User: The target is a DUF86 domain-containing protein from unclassified Deltaproteobacteria, and the sequence may be only one domain of it. The starting binder is a nanobody of 115 residues, and both chains are numbered sequentially as shown.
Target: MNKQPEKYFEHMLLAIEEIESYVDGYSHQQFIRDSKTISAVIRQLEIVGEAAGRIPKNIVSDSPVPWEKIIGMRHKLIHDYFGVDVEVVWKTITEGLEPLKKYLRQKLS
Starting nanobody: EVQLVESGGGLVQAGESLRLSCAASGSIANALIVGWYRQPPGKQREGVAAIALDGRLLYAESVKGRFAISKANAKNTVYLQMNSLRPEDTAVYYCKVQLNGKNYWGQGTQVTVSS

Modelled complex:
């Protein structure tokens, strides 16, 4: 039985907050030209995907975000291309994280 | 702007080795990805090996244990050591650098492995 889903929700939330800190005030142009920040963001997204994979699906069946997409996020960011689709990373962090963050806070309240 | 020039391709026998070099016109130390792709005859271009900025090495399954990628940042050069070559490794090999929001490609070097 999954005995500590709150811990993994907390890990995901902390990783999202790190991403937000890294890119605070960034424009799209600033982001795509900053390889160190992109690399750091990818690492945090991998942490989010790993933690999401530790949570039983029945616990997150009410998620507004497809949980399998969250779990698979790490593998899609680098592995498929021998490269990084920076536009996918940017779209993920600017459009995808806020709904997930709200959901995680709800689960921890 | 970065220009990439590959060298080291040629015709070899199965089982032999080749070392490809890719000279960059500028610094590649902060490139998000540096790597090698290949296009076999009649097929789409495919990834062969890459080095990510965080130091991770990526290899296609078909070349693991036979190929080794490296870079010399002081020389702005990426290398591909290709050992135990097989006829199916025959392809045009391209150097790629992902830097500053752009993908830079070399013109390619032909590798032909005869049985």
């Amino acid at each position: 039985m999954n005995k500590q889903p709150e811990k993994y929700f907390e890990h995901m939330l902390l990783a999202i907050e790190e991403i937000e800190s890294y890119v605070d005030g960034y424009s799209h142009q600033q982001f795509i030209r900053d390889s160190k920040t992109i690399s750091a963001v990818i690492r945090q997204l991998e942490i989010v995907g790993e933690a999401a994979g530790r949570i039983p699906k029945n616990i997150v069946s009410d998620s507004p975000v497809p949980w399998e997409k969250i779990i698979g996020m790490r593998h899609k960011l680098i592995h498929d291309y021998f490269g990084v689709d920076v536009e996918v990373v940017w779209k993920t962090i600017t459009e995808g994280l806020e709904p997930l963050k709200k959901y995680l806070r709800q689960k921890l309240s | 702007e970065v220009q990439l020039v590959e060298s080291g391709g040629g015709l070899v026998q199965a089982g032999e080795s080749l070392r490809l070099s890719c000279a960059a016109s500028g610094s590649i130390a902060n490139a998000l990805i540096v790597g090698w792709y290949r296009q076999p005859p009649g097929k789409q271009r495919e990834g062969v090996a890459a080095i990510a900025l965080d130091g991770r090495l990526l290899y296609a399954e078909s070349v693991k244990g036979r190929f080794a990628i490296s870079k010399a940042n002081a020389k702005n050069t990426v290398y591909l050591q290709m050992n135990s070559l097989r006829p199916e490794d025959t392809a045009v090999y391209y150097c790629k650098v992902q830097l500053n929001g752009k993908n830079y490609w070399g013109q390619g070097t032909q590798v032909t492995v005869s049985s």
Where on the target does the nanobody sit?

Reply: It sits against helical residues between I32 and E46, near R74 on another helical stretch, and along a loop running from I78 to V84. The site mixes greasy side chains (I38, I42, I78, F82, V84) with charged ones (K36, R43, E46, R74). In the starting model, the nanobody's L32 and I33 in CDR1 and L53 and L58 in CDR2 pack on it, R56 in CDR2 pairs with the target's E46, and CDR3 reaches I32 and V84. The structures are models, and each verdict on binding is a prediction resting on a computed interface score, not a measurement. The starting design is the first reference.

User: The first candidate carries L32K in CDR1, and L53I and R56D in CDR2. How does it do?

Reply: It scores far below the reference, which stays in place. In the reference, L32 packs on the target's S35, I38, S39 and V84, L53 on S35, K36 and S39, and R56 forms a salt bridge with E46. The candidate has no reliable modelled pose, so its new contacts can't be read. R56D puts a negative charge where a positive one faced E46, which probably hurts, but the three mutations aren't separated.

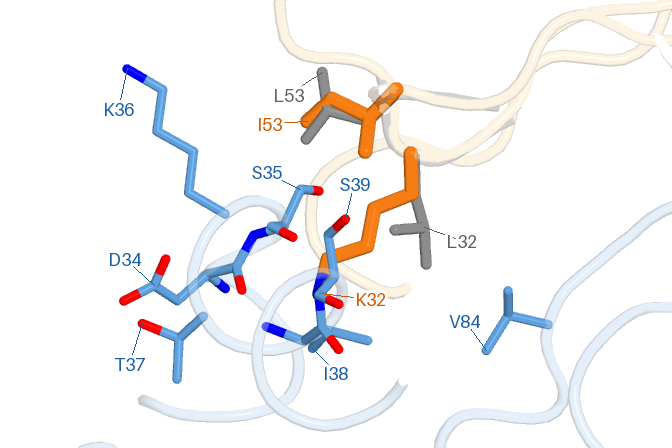
Close-up of L32K and L53I laid onto the earlier design's pose, with the old side chains gray, the new ones orange and target residues D34, S35, K36, T37, I38, S39 and V84 blue. These views use one predicted model apiece and draw its polar contacts as dashes; the discussion ignores those that don't recur across predictions.

User: Next, from the same reference: N30Q in CDR1, R56L in CDR2 and K96L in CDR3. What is the prediction?

Reply: The predicted effect is negative, and the reference is unchanged. N30 loses its backbone hydrogen bond to the target's S35, and Q30 only grazes S35 and K36. L56 can't form the salt bridge R56 makes with E46, and touches R74 lightly. At position 96 the contact with F82 is slight before and after. Losing the positive charge at 56 may contribute, but the trio can't be untangled.

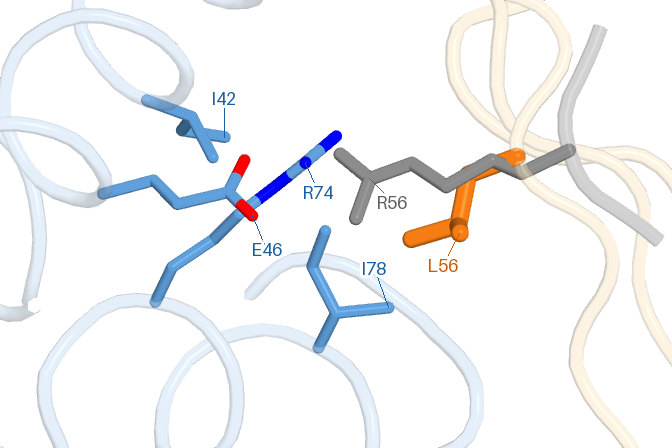
Close-up of R56L with target residues I42, E46, R74 and I78.

User: What about D54N in CDR2, which removes a negative charge, with N100Y in CDR3, which adds a large aromatic ring?

Reply: Together they are predicted to impair binding, so the reference holds. Yet little changes in the contacts: residue 54 stays in light touch with the target's S39, while position 100 keeps marginal contact with I32 and R33 and loses it with S35. The bulky ring gains no firm packing. These contacts don't really explain the drop, or say which mutation matters more.

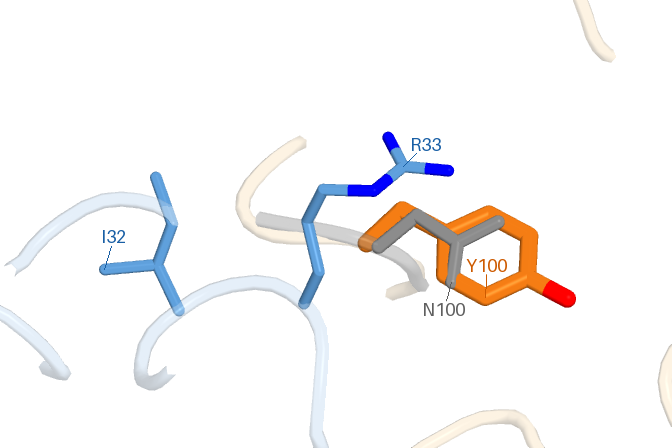
Close-up of N100Y with target residues I32 and R33.

User: Now I33L in CDR1, a swap between similar greasy side chains, with R56P in CDR2?

Reply: This candidate is less likely to bind, by the model, and is not carried forward. L33 still packs on the target loop, on F82 and G83 where I33 had G83 and V84. P56 has no lasting contact, so the salt bridge with E46 is gone. L53 also loses its packing on S35 and K36, though N30 now packs on K36. Proline's lack of charge is a plausible part of the cost, but I33L is not cleared.

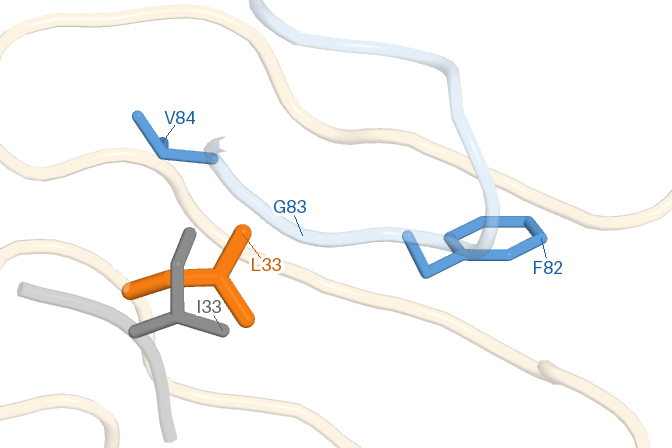
Close-up of I33L with target residues F82, G83 and V84.

User: The next candidate has L53Y in CDR2, bringing an aromatic ring with a hydroxyl, and N100G in CDR3, removing a side chain. Better or worse?

Reply: Better: the pair is predicted to stabilize the complex, and it becomes the new reference. Y53 packs on the same target residues as L53 did, S35, K36 and S39. G100 keeps only a light touch on I32 and R33. Elsewhere, the backbone of L32 gains a hydrogen bond to S35. Tyrosine's larger surface may help at 53, but the two mutations share the credit.

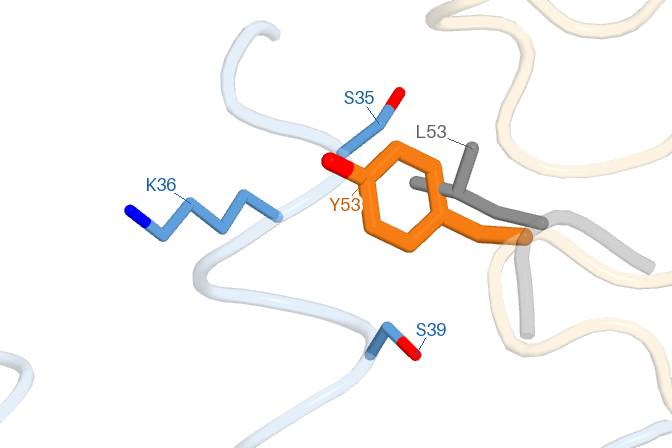
Close-up of L53Y with target residues S35, K36 and S39.

User: With Y53 and G100 in place, what does G101I in CDR3 do on its own?

Reply: It scores above the reference and replaces it. G101 makes only a backbone-to-backbone hydrogen bond with the target's I32. I101 keeps that bond and adds packing on I32, V86 and E87. There are trades elsewhere: N30 and L32 lose backbone hydrogen bonds to S35, and Y53 stops packing on S35, while N30 gains K36, L32 gains S39 and I33 gains F82. As this is a single mutation, the gain belongs to it, most likely because a greasy side chain now covers I32 and V86.

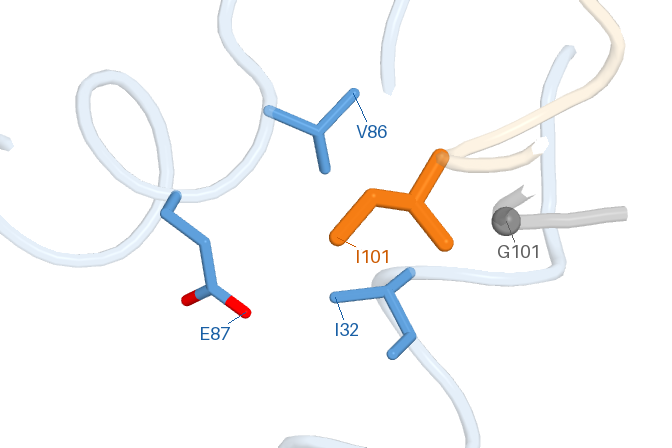
Close-up of G101I with target residues I32, V86 and E87.

User: And L32Q in CDR1, again alone, trading a greasy side chain for a polar one of similar size?

Reply: The model predicts weaker binding, so L32 stays. The contact list alone would not suggest this. Q32 still packs on the target's S35, I38 and V84, and its side chain gains hydrogen bonds to S39 and to the backbone of S35. A likely reason is that a polar side chain is a poorer match for I38 and V84, and the new bonds don't make up for it.

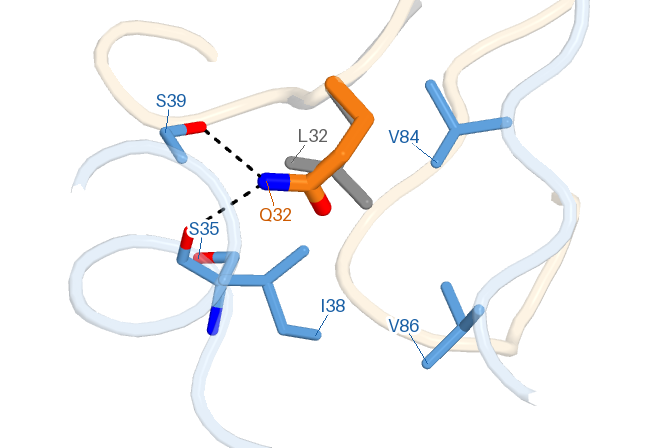
Close-up of L32Q with target residues S35, I38, S39, V84 and V86.

User: How about R56K in CDR2, which keeps the positive charge?

Reply: There is essentially no predicted change, and the reference keeps R56. The salt bridge with the target's E46 disappears, and K56 lies near R74, a like charge. In exchange, Y53 hydrogen-bonds to R74 and D54 forms a salt bridge with it. The gains and losses seem to cancel, which suggests that the E46 salt bridge is not indispensable.

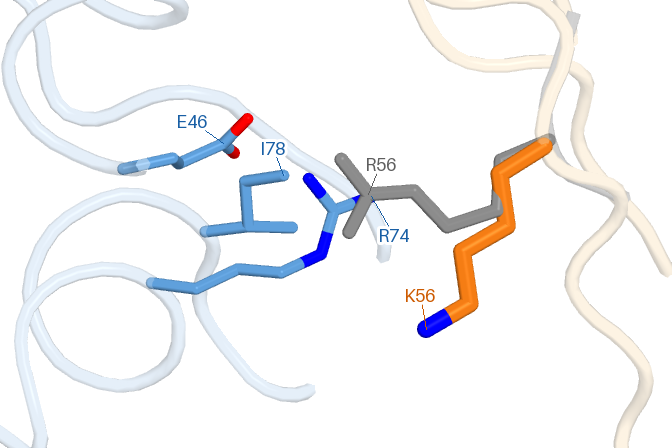
Close-up of R56K with target residues E46, R74 and I78.

User: Then L32K and I33V in CDR1, with Y59F in CDR2, which removes a hydroxyl?

Reply: Predicted binding falls sharply, and the candidate is dropped. In the reference, L32 packs on the target's S35, I38, S39 and V84, I33 on F82, G83 and V84, and Y59 lightly meets F82. No trustworthy pose emerges for the candidate. A charged lysine is a poor match for the greasy I38 and V84, so L32K is a reasonable suspect, though not an isolated one.

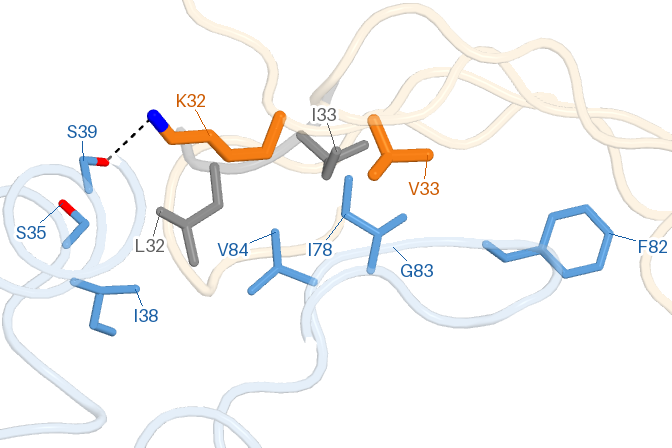
Close-up of L32K and I33V with target residues S35, I38, S39, I78, F82, G83 and V84.

User: Suppose position 32 becomes aromatic instead: L32Y and I33P in CDR1, with Y53I in CDR2?

Reply: This one also scores far below the reference, and nothing is carried over. Y53 packs on the target's S39, I42 and I78 and hydrogen-bonds to E46. Isoleucine is smaller and can't make that hydrogen bond. L32 and I33 hold their packing in the reference, but the candidate's own pose is too uncertain to show what replaces it. Losing the tyrosine may matter, but so may either CDR1 mutation.

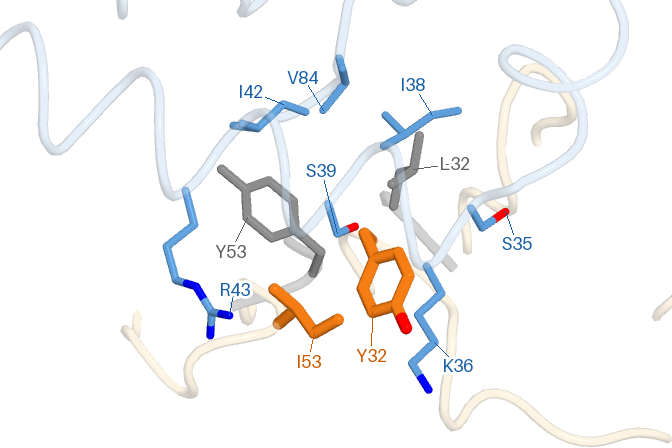
Close-up of Y53I and L32Y with target residues S35, K36, I38, S39, I42, R43 and V84.

User: Next come R56I in CDR2, and K96I and I101R in CDR3. Does the arginine at 101 find a partner?

Reply: It does, yet the candidate as a whole is predicted to bind less well, and the reference stands. R101 keeps the backbone bond to the target's I32 and the packing on I32, V86 and E87, and adds a salt bridge with E87. Meanwhile I56 loses the salt bridge with E46, and I96 loses the hydrogen bond from K96's side chain to the backbone of F82. Y37, in the framework, loses a similar bond to F82. The polar losses plausibly outweigh the new salt bridge, but I101R is not judged alone.

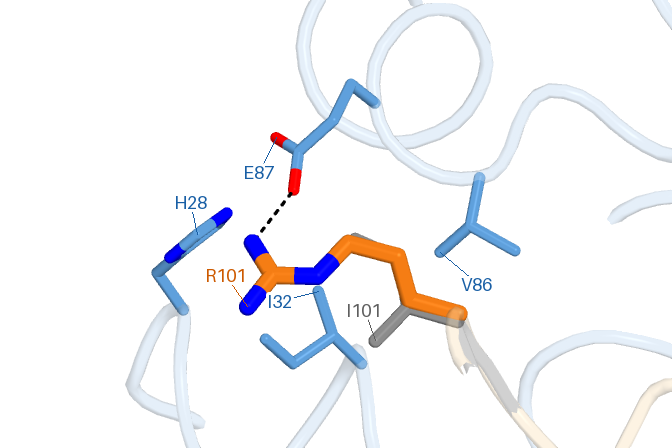
Close-up of I101R with target residues H28, I32, V86 and E87.

User: What do I33M in CDR1 and L58Y in CDR2 do together?

Reply: The candidate lands level with the reference, which is kept. M33 packs only on the target's G83, where I33 also covers F82 and V84. Y58 gives up F82 but packs on D80 and Y81 and hydrogen-bonds to R74. A50 shifts from F82 to Y81, and Y37 loses its hydrogen bond to the backbone of F82. New contacts appear to offset lost ones, so the pair looks tolerated rather than helpful.

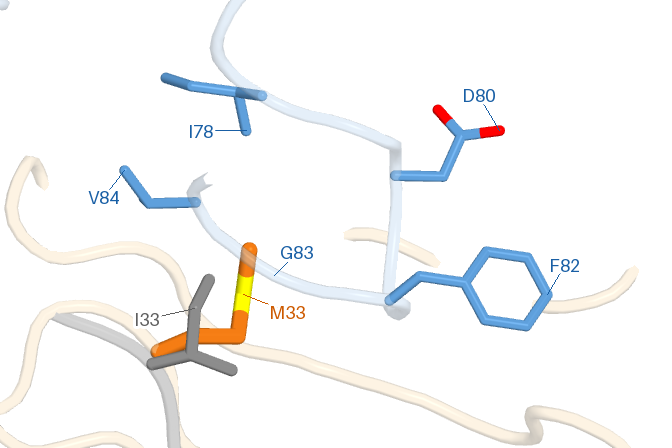
Close-up of I33M with target residues I78, D80, F82, G83 and V84.

User: Now three mutations in CDR2: A50R, Y53F and R56K. Two of them involve positive charges near R74. What is the verdict?

Reply: The predicted effect is positive, and this becomes the reference. R50 does lie near the target's R74, a like charge, but its side chain hydrogen-bonds to the backbone of D80 and packs on Y81. F53 loses the hydrogen bond to E46, keeps S39, I42 and I78, and adds R43. K56 gives up the salt bridge with E46, while D54 gains one with R74. L58 trades F82 for D80 and Y81, and I33 and Y37 lose contacts with F82. R56K alone was neutral on the earlier reference, so the gain probably lies with A50R, Y53F or the combination.

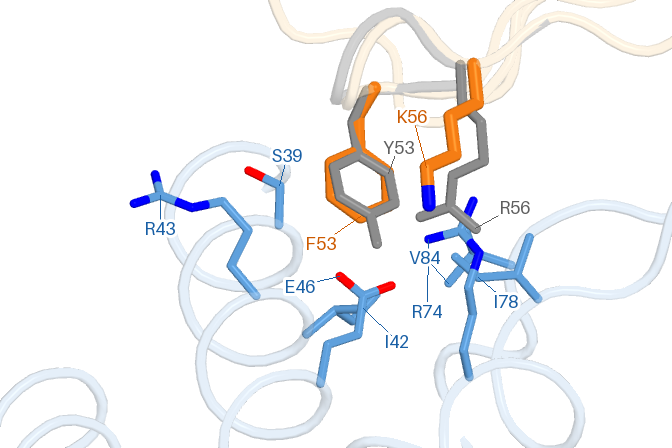
Close-up of Y53F and R56K with target residues S39, I42, R43, E46, R74, I78 and V84.

User: From there, R50I in CDR2, with K96L and G100V in CDR3?

Reply: The model rates it far less likely to bind, so the reference remains. R50 and K96 both use their side chains to hydrogen-bond to the target's backbone, R50 at D80 and K96 at Y81 and F82. Isoleucine and leucine cannot. G100 bonds to S35 through its own backbone, and valine adds bulk there. The candidate's pose is unclear, but losing two polar side chains is a likely part of the problem.

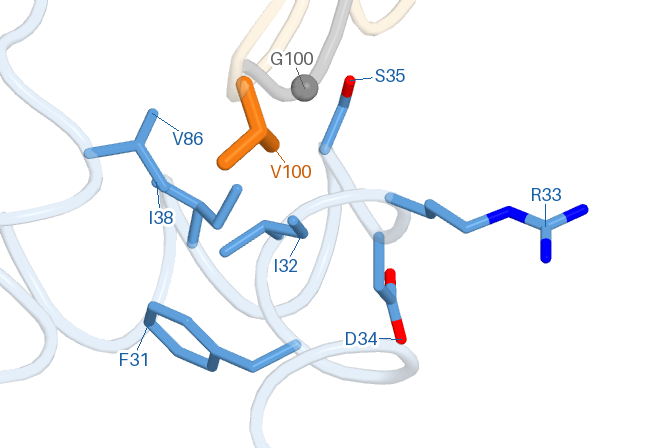
Close-up of G100V laid onto the earlier design's pose, with target residues F31, I32, R33, D34, S35, I38 and V86.

User: What if L32Q returns in CDR1, now paired with K56D in CDR2, which puts a negative charge near R74?

Reply: The pair is predicted to destabilize the complex, and it is rejected. D56 does form a salt bridge with the target's R74, in place of a like-charge approach. Q32 again hydrogen-bonds to S39 and the backbone of S35 while packing on S35, I38 and V84. L32Q also lowered the prediction alone, so it probably weighs here too. The new salt bridge doesn't rescue the pair, and K56D's own effect stays unknown.

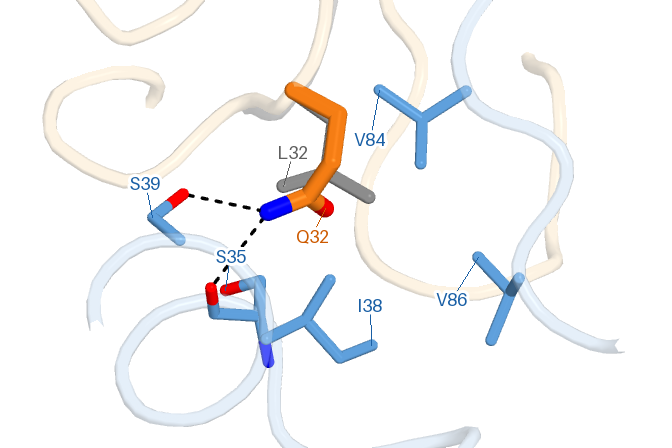
Close-up of L32Q with target residues S35, I38, S39, V84 and V86.

User: And D54E in CDR2, the same charge on a longer side chain?

Reply: Even this small mutation scores below the reference, so D54 stays. E54 keeps the salt bridge with the target's R74 and, like D54, sits near the like-charged E46. The listed contacts are identical and don't explain the loss. The extra length may simply suit this spot less well.

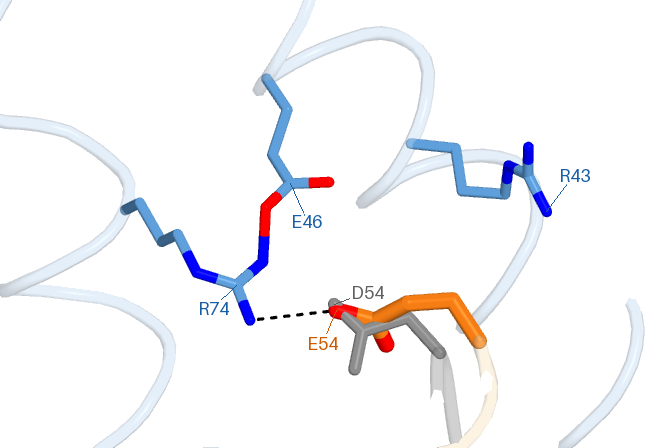
Close-up of D54E with target residues R43, E46 and R74.

User: Then I33M in CDR1, F53G in CDR2 and Q98F in CDR3?

Reply: Predicted binding drops steeply, and the reference survives. F53 packs on the target's S39, I42, R43 and I78, and glycine has no side chain to do so. Q98's side chain hydrogen-bonds to the backbone of V84, which phenylalanine cannot do. I33 packs on G83. With no dependable pose for the candidate, the loss can't be divided, though removing the ring at 53 probably counts.

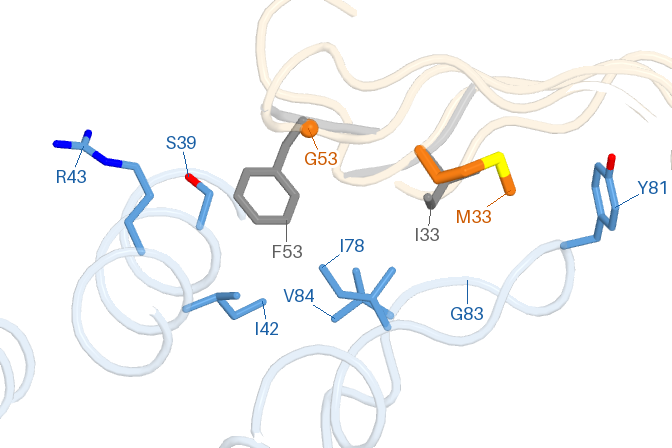
Close-up of F53G and I33M laid onto the earlier design's pose, with target residues S39, I42, R43, I78, Y81, G83 and V84.

User: Which design is the overall best, then?

Reply: It is the one that gains A50R, Y53F and R56K on top of N100G and G101I. Relative to the start it carries A50R, L53F, R56K, N100G and G101I, and by the model it is far more likely to bind than the starting design. Whether it really binds is unknown.
Best design: EVQLVESGGGLVQAGESLRLSCAASGSIANALIVGWYRQPPGKQREGVARIAFDGKLLYAESVKGRFAISKANAKNTVYLQMNSLRPEDTAVYYCKVQLGIKNYWGQGTQVTVSS

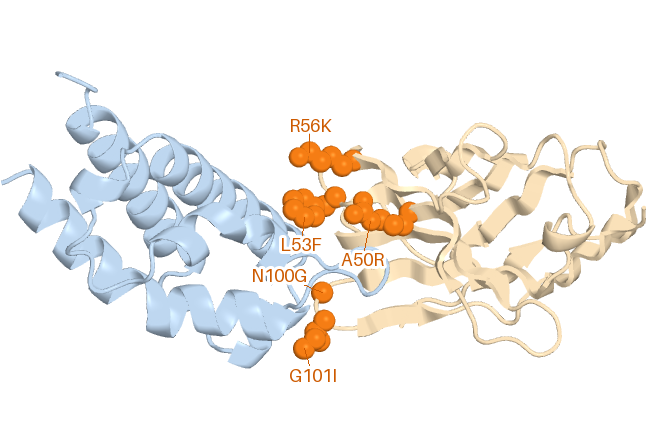
The whole final complex, with the target pale blue, the binder pale orange and the side chains that differ from the start as orange spheres.

User: So what does this target want from a binder?

Reply: The predictions favor a greasy core with polar anchors around it. At binder position 32 they favor leucine against the target's I38 and V84: glutamine alone costs binding, and lysine and tyrosine appear only in candidates that fall far. At 53 they favor a broad aromatic ring over S39, I42 and I78. Tyrosine and phenylalanine both arrive in improved candidates, isoleucine and glycine only in poor ones, though always with other mutations. At 101, isoleucine against I32 and V86 is the clearest single gain.

Around that core, side chains that can hydrogen-bond to the target's loop backbone look valuable: R50 to D80, K96 to Y81 and F82, Q98 to V84, and Y37 to Y81. Greasy replacements at 50, 96 and 98 occur only in losing candidates, never alone. D54 pairs with R74, and even glutamate is predicted to be worse. Position 56 accepts arginine or lysine about equally, while neutral or negative replacements appear only in losing groups. Glycine at 100 sits in the best design, and tyrosine and valine there come with losses, again in company.

What to avoid, then, is a polar or charged side chain at 32, a small one at 53, and greasy substitutes for the polar anchors. A new salt bridge is no guarantee either: those gained by R101 and D56 both come in candidates predicted to be worse overall.